# A minibinder against an Enterococcus HTH merR-type domain-containing protein

The target was an HTH merR-type domain-containing protein from Enterococcus.

Target sequence: MYDYKDVINELNYIISLKTLKTWASKIEKLTDTKFERRHAKNRNGRNYSYKVFSYSHIEQFKQLVRLRSERIPLDEAIYDIFMSDEGKKNKATISITKKDFEENQATVKELIKLVRNVLSDNADIKKRLKILEIEKARDEV

Starting binder: GPPAYEVTVSDADLRLNISRAESVAEQIIGIQRQDPDIFAERNARETERLLGEAEVILQAIFLMLPAKRILRARQ

Every structure and every effect on binding described here was computed, not measured.

## The strand and helix 2

Round 1 paired V9F on the binder's strand with R33H in helix 1. Relative to the start, the swaps made a better predicted binder, which became the incumbent. The start had no reliable placement on the target. Now F9 formed a backbone hydrogen bond with target A92, and H33 grazed target K126. Valine has the same backbone groups, so that bond alone did not explain the gain.

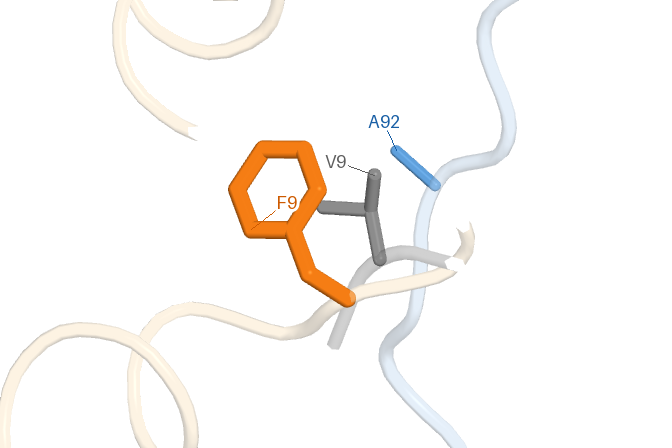
V9F beside target A92, with the old side chain gray, the new one orange and the target blue. Only one of the repeated predictions is pictured each time, with dashes for its possible hydrogen bonds; some don't hold up in repeat predictions, and the text doesn't count them.

Round 2 put A54Y and E55L into helix 2. According to the model, they greatly decreased binding. A54 had brushed target I112, and E55 had rested against target V108 and I112, but the variant could not be placed with confidence. Tyrosine may have been too bulky, or leucine a poor substitute for the flexible, charged glutamate.

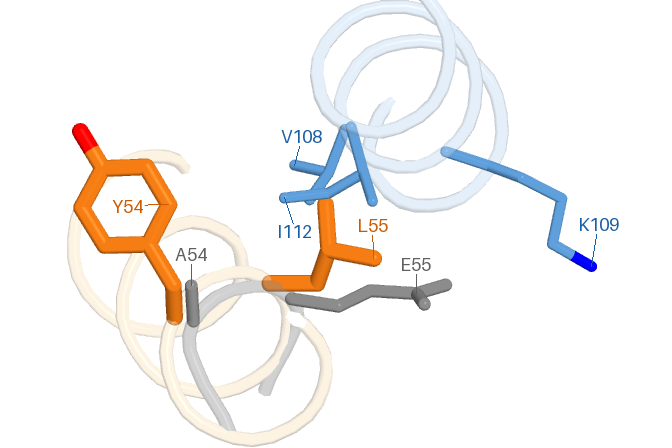
E55L and A54Y, laid onto the earlier pose, with target V108, K109 and I112.

Round 3 engineered L51M and L58V into helix 2, and the target was predicted to find the result a looser partner. L51 had lain against target R116 and L119, and L58 against target V108. The pose became uncertain although both replacements were hydrophobic, suggesting that shape and reach mattered here.

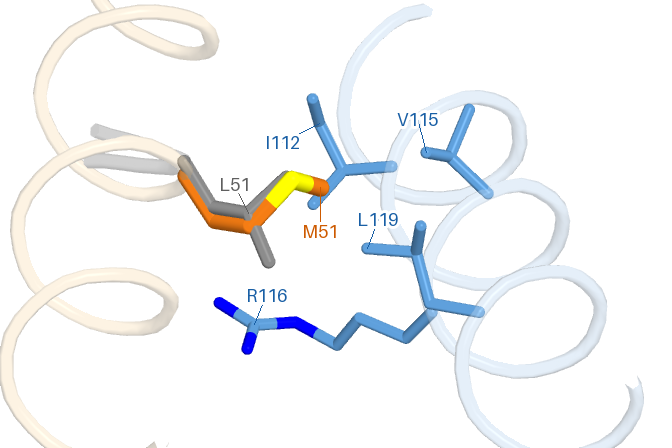
L51M with target I112, V115, R116 and L119.

Round 4 combined the strand reversion F9V with E55Y in helix 2. Predicted binding afterward: sharply reduced, tentatively. F9's backbone bond to target A92 and E55's packing against target V108 and I112 gave way to an unresolved pose. Either the missing ring at position 9 or the added one at 55 could have been responsible.

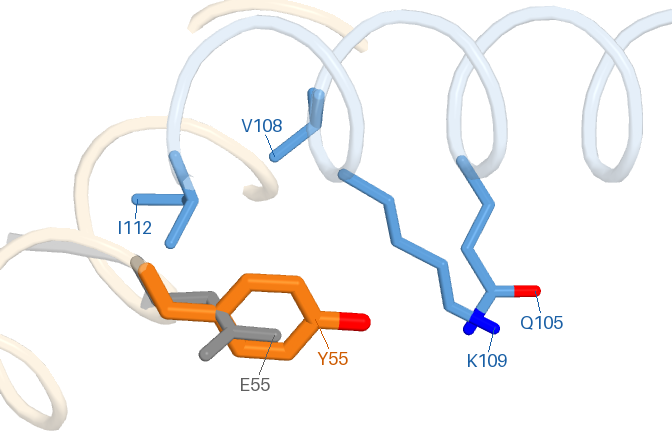
E55Y with target Q105, V108, K109 and I112.

## The strand and helix 1

Round 5 tried T8S on the strand and R20H in helix 1. Relative to the incumbent, they made a poorer predicted binder, with no dependable pose. T8 had leaned on target K91 and hydrogen-bonded to target T93, while R20 had formed a salt bridge with target E76. Serine lacks threonine's methyl group, and histidine is shorter than arginine and mostly neutral, so either contact may have suffered.

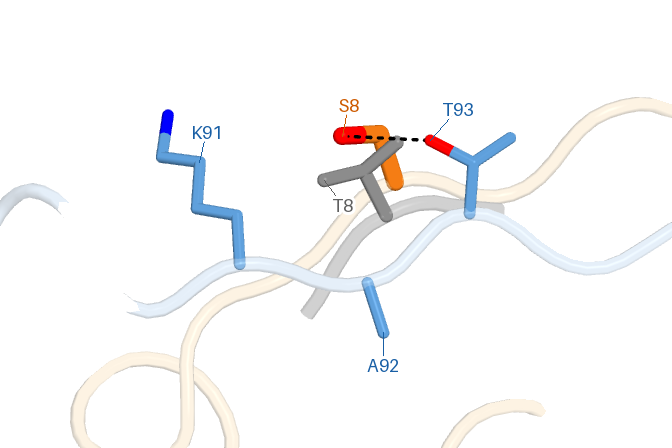
T8S with target K91, A92 and T93.

Round 6 brought V7L to the strand and L16Y to helix 1. According to the model, binding was essentially unaffected, and the incumbent stayed. L7 kept valine's backbone bond to target I94 and its packing against target I96. Y16 retained leucine's contacts with target D75 and Y79, reached target L30, and hydrogen-bonded to the target backbone at D75 and E76. The extra contacts brought no evident net benefit.

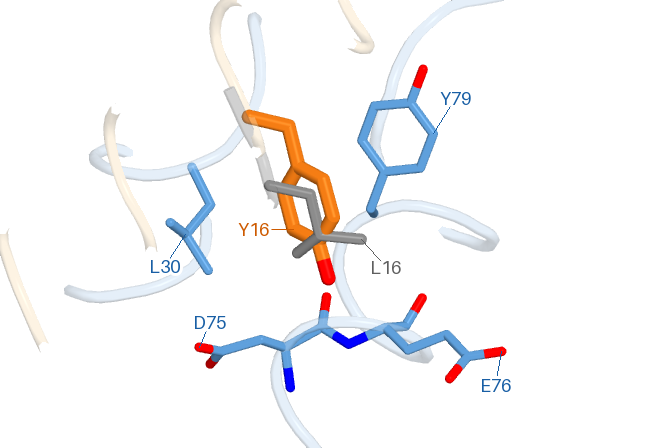
L16Y with target L30, D75, E76 and Y79.

## The helices and the N-terminal segment

Round 7 introduced the reversion H33R in helix 1 and P66L in helix 2. The target was predicted to find this a much tighter partner, and both swaps were carried forward. R33 made no lasting contact where histidine had grazed target K126. L66, unlike the proline, settled against target I96 and D100. Binder D13 gained a salt bridge to target K91, binder I70 met target I94, and binder L71 moved from target A92 to I94. Replacing proline plausibly steadied the helix while adding hydrophobic surface, though neither swap was tested alone.

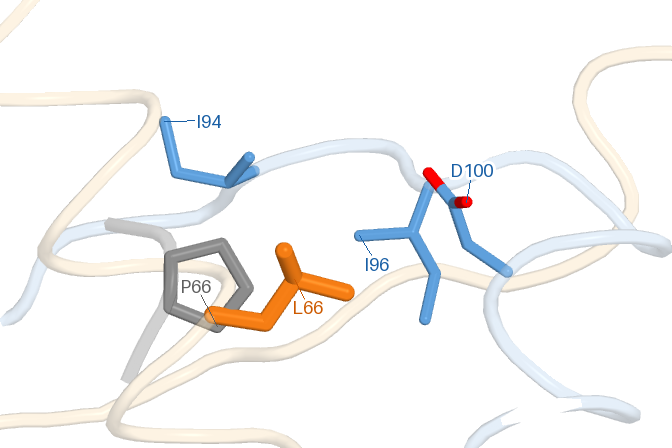
P66L with target I94, I96 and D100.

Round 8 placed E48Y and E55W in helix 2. Computed binding afterward: greatly reduced, tentatively. E48 had formed a salt bridge with target R116, whereas Y48 held no stable contact. W55 spread beyond target I112 to Q105, V108 and K109, but binder L58, Q59 and L66 lost contacts with target V108, N104 and D100, respectively. The lost charge pair may have hurt, and the indole may have wedged the helix away.

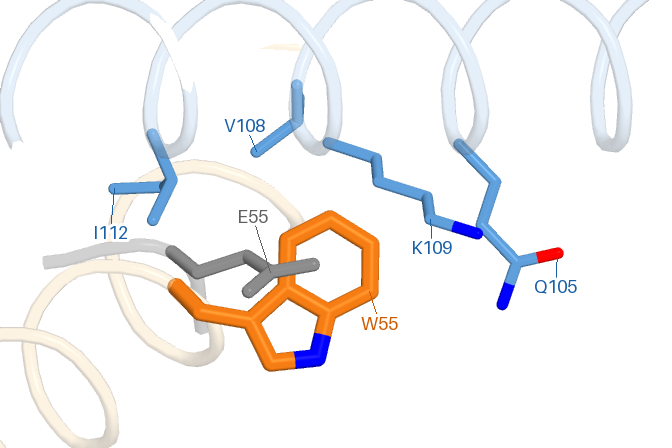
E55W with target Q105, V108, K109 and I112.

Round 9 tested P3V in the N-terminal loop and S19T in helix 1. Against the incumbent, the result was a roughly equivalent predicted binder and was not kept. P3 had rested on target S95, while V3 only skimmed target K98. T19 lost serine's hydrogen bond to target D75. New contacts from binder S10 and D11 to target K89 and Y79 perhaps offset the losses, which included binder L16's packing against target D75 and binder R20's salt bridge.

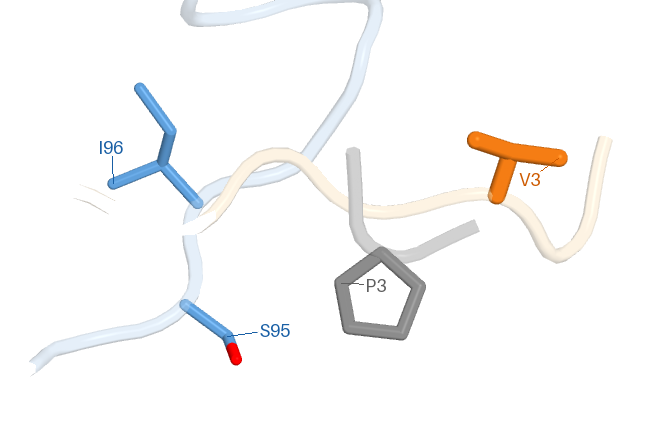
P3V with target S95 and I96.

Round 10 combined F9E on the strand with E55D in helix 2. In the model, they decreased binding substantially. E9 kept the backbone bond to target A92 but lost the ring's packing there, and binder A67 left target I94. D55 still touched target I112. A carboxylate probably suited the nonpolar patch around target A92 poorly, although shortening residue 55 could also have contributed.

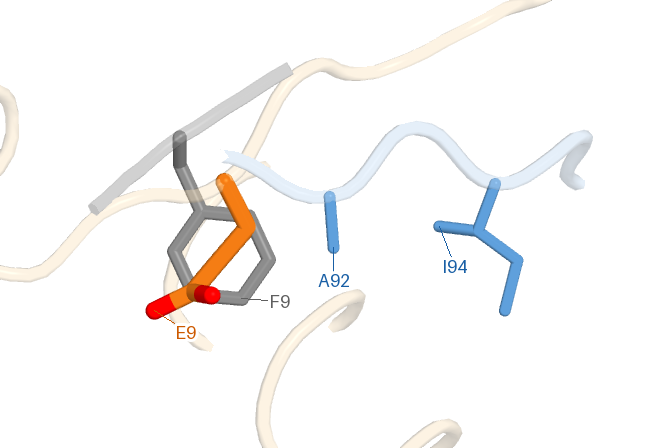
F9E with target A92 and I94.

Round 11 built A4G into the N-terminal loop and R20M into helix 1. The target was expected to find this a tighter partner, and it became the incumbent. G4 gave up alanine's contact with target K98. M20 still lay against target E76, without arginine's salt bridge. These losses did not explain the improvement, but they suggested that the bridge was dispensable.

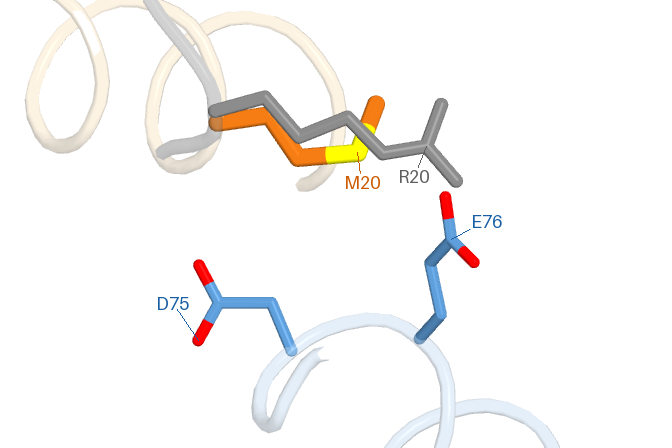
R20M with target D75 and E76.

## The helical faces and adjoining segments

Round 12 made S10H in the loop after the strand and L16H in helix 1. Modelled binding afterward: much reduced, tentatively. Residue 10 traded glancing contacts with target N90 and K91 for one with target G87. H16 lost leucine's hold on target D75 and Y79, and binder R15, S19 and M20 lost contacts too. A polar ring at 16 may have loosened that whole face of the helix.

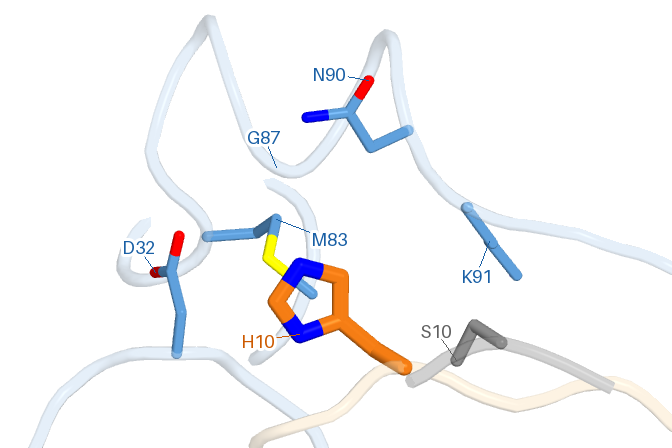
S10H with target D32, M83, G87, N90 and K91.

Round 13 paired P36I, in the loop between the helices, with L58M in helix 2. Relative to the incumbent, they made a far poorer predicted binder that lacked a trustworthy pose. P36 had made no persistent target contact, but its rigidity may have shaped the turn. Alternatively, flexible methionine may have fitted target V108 less well than L58 had.

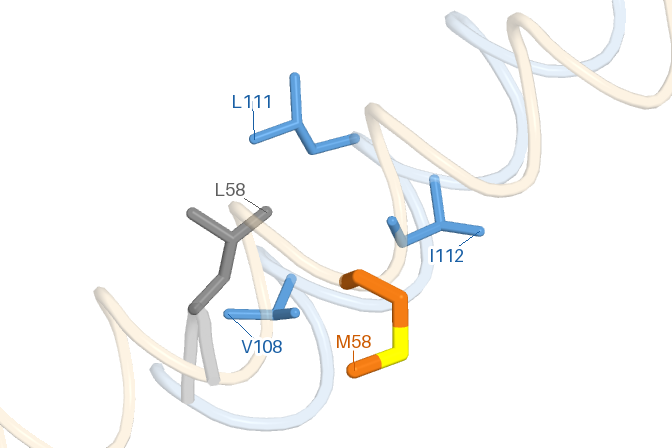
L58M, laid onto the earlier pose, with target V108, L111 and I112.

Round 14 returned to V7L on the strand, now with L58Y in helix 2. According to the model, binding fell steeply. L7 kept the backbone bond to target I94 but lost the packing against target I96, and binder A67 parted from target I94. Y58 still met target V108. V7L had been tolerated in round 6, so tyrosine's bulk was the likelier cause, though the background had since changed.

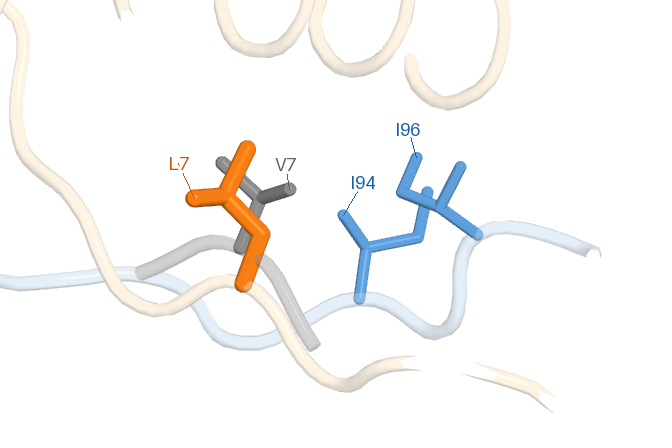
V7L with target I94 and I96.

Round 15 engineered L16Y and S19A into helix 1, giving the target a looser partner in the prediction. L16 had rested on target D75 and Y79, while S19 had touched target L30 and hydrogen-bonded to target D75. Neither replacement stayed in contact, and binder M20 and Q59 lost interactions as well. Tyrosine had fitted in round 6 with S19 present, hinting that the serine hydroxyl helped hold the helix in place.

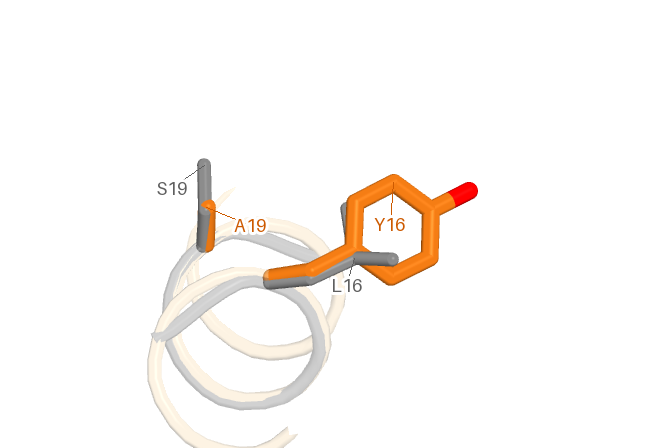
L16Y and S19A, with the old binder laid onto the new pose and no target residue near enough to draw.

Round 16 enlarged an alanine in each helix with A12I and A67I. Predicted binding afterward: strongly reduced, tentatively. A12 had only brushed target L30, Y79 and M83, whereas I12 pressed against these and target T31. Residue 67 stayed on target I94. Binder F62 gained target T107, while binder M20 lost target E76. The contacts did not readily explain so large a drop; the branched side chains may have strained the helices.

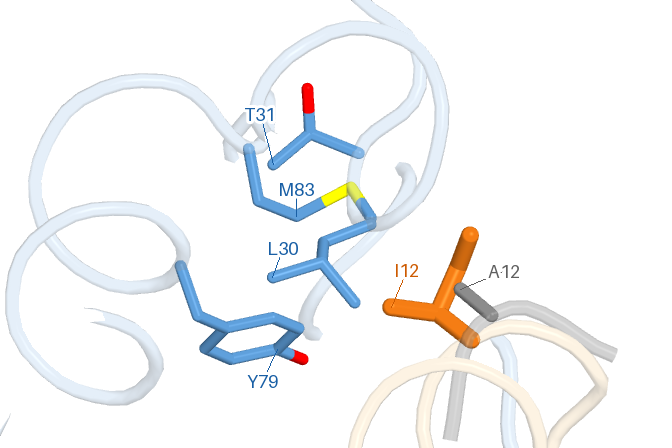
A12I with target L30, T31, Y79 and M83.

Round 17 tried L16S in helix 1 and A54R in helix 2. Compared with the incumbent, this was a much poorer predicted binder, and its placement was uncertain. Serine was probably too small to replace leucine against target D75 and Y79. Arginine also brought bulk and charge to a spot where alanine had lightly touched the target's hydrophobic I112.

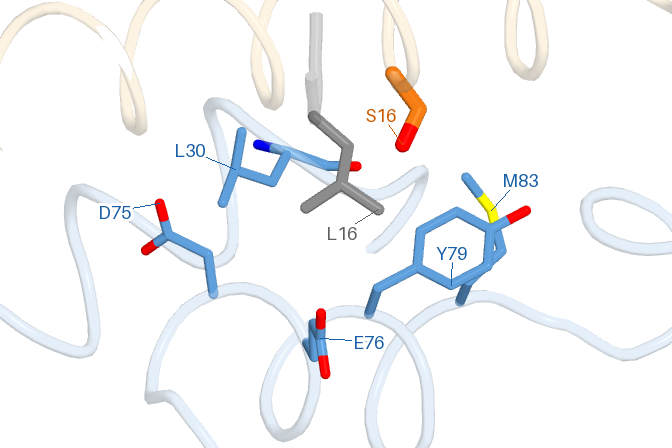
L16S, laid onto the earlier pose, with target L30, D75, E76, Y79 and M83.

## The strand and the flanks of helix 1

Round 18 combined E6M on the strand with Q32I in helix 1. According to the model, they decreased binding. M6 kept glutamate's contact with target T93 and added target S95. Q32 had lain against target L119 and made a backbone hydrogen bond with target K126, but I32 merely grazed that region. Binder D37 switched its salt bridge from target K130 to K127, and binder L51 and Q59 lost packing against target R116 and Q105. New contacts from binder P36 and I38 apparently did not compensate.

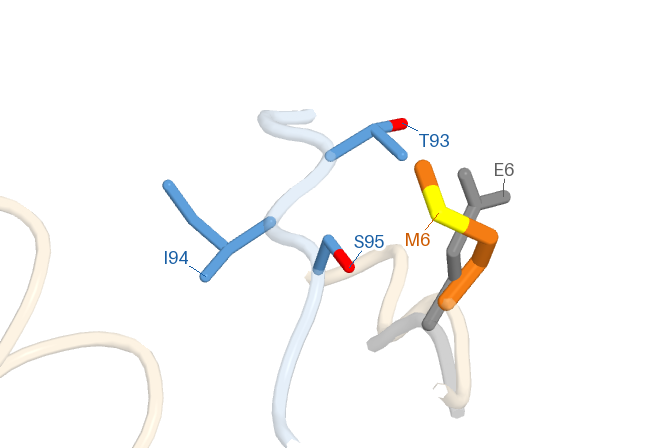
E6M with target T93, I94 and S95.

Round 19 put V7F on the strand and R15I in helix 1. The target was predicted to find this a far looser partner. F7 preserved valine's contacts with target I94 and I96. I15 touched target L30 but lost arginine's hydrogen bond to the backbone of target K29. Binder A12 gained target Y79, while binder M20 and A67 lost target E76 and I94. The missing bond or crowding by the ring may have shifted the helices.

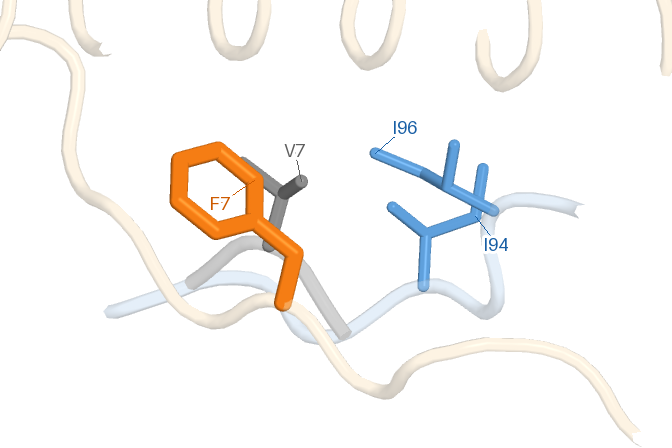
V7F with target I94 and I96.

## The whole interface

The best design came from round 11 and differed from the start by A4G, V9F, R20M and P66L. It was predicted to bind far better than the start, with a confidently modelled interface.

Final binder: GPPGYEVTFSDADLRLNISMAESVAEQIIGIQRQDPDIFAERNARETERLLGEAEVILQAIFLMLLAKRILRARQ

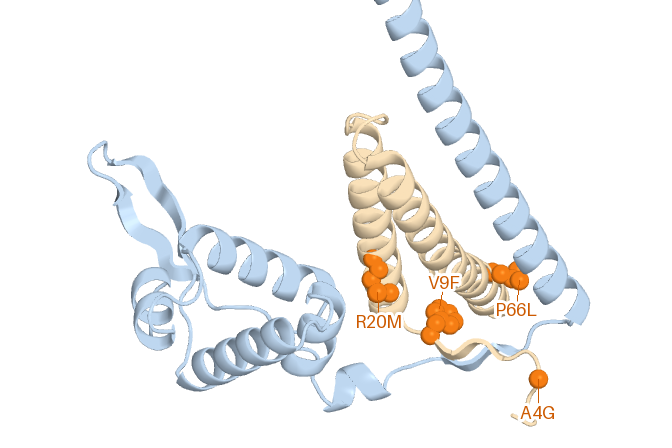
The final complex, with the target pale blue, the binder pale orange and the side chains that differ from the start as orange spheres.

The predictions favored a binder whose Y5, V7 and F9 paired backbone to backbone with target I96, I94 and A92. Around this pairing they favored valine at 7, threonine at 8, an aromatic ring at 9, leucine over proline at 66, and a small A67 joining binder I70 and L71 against target I94.

Along the target helix from V108 to L119, they favored leucines at binder positions 51 and 58, alanine at 54, glutamate at 55 and the packing of binder F62. Polar contacts flanked this patch: binder Q59 with target N104, binder E48 with target R116, and binder D35 and D37 with target K130. On helix 1, they favored a hydrogen-bond donor at 15, leucine at 16, serine at 19 and a long side chain at 20 that needed no charge.

The predictions disfavored polar residues at 16, an acid at 9, added bulk at 12, 54, 55 or 67, and every replacement tried at 58. Because all swaps came in pairs, these position-by-position preferences remained inferences.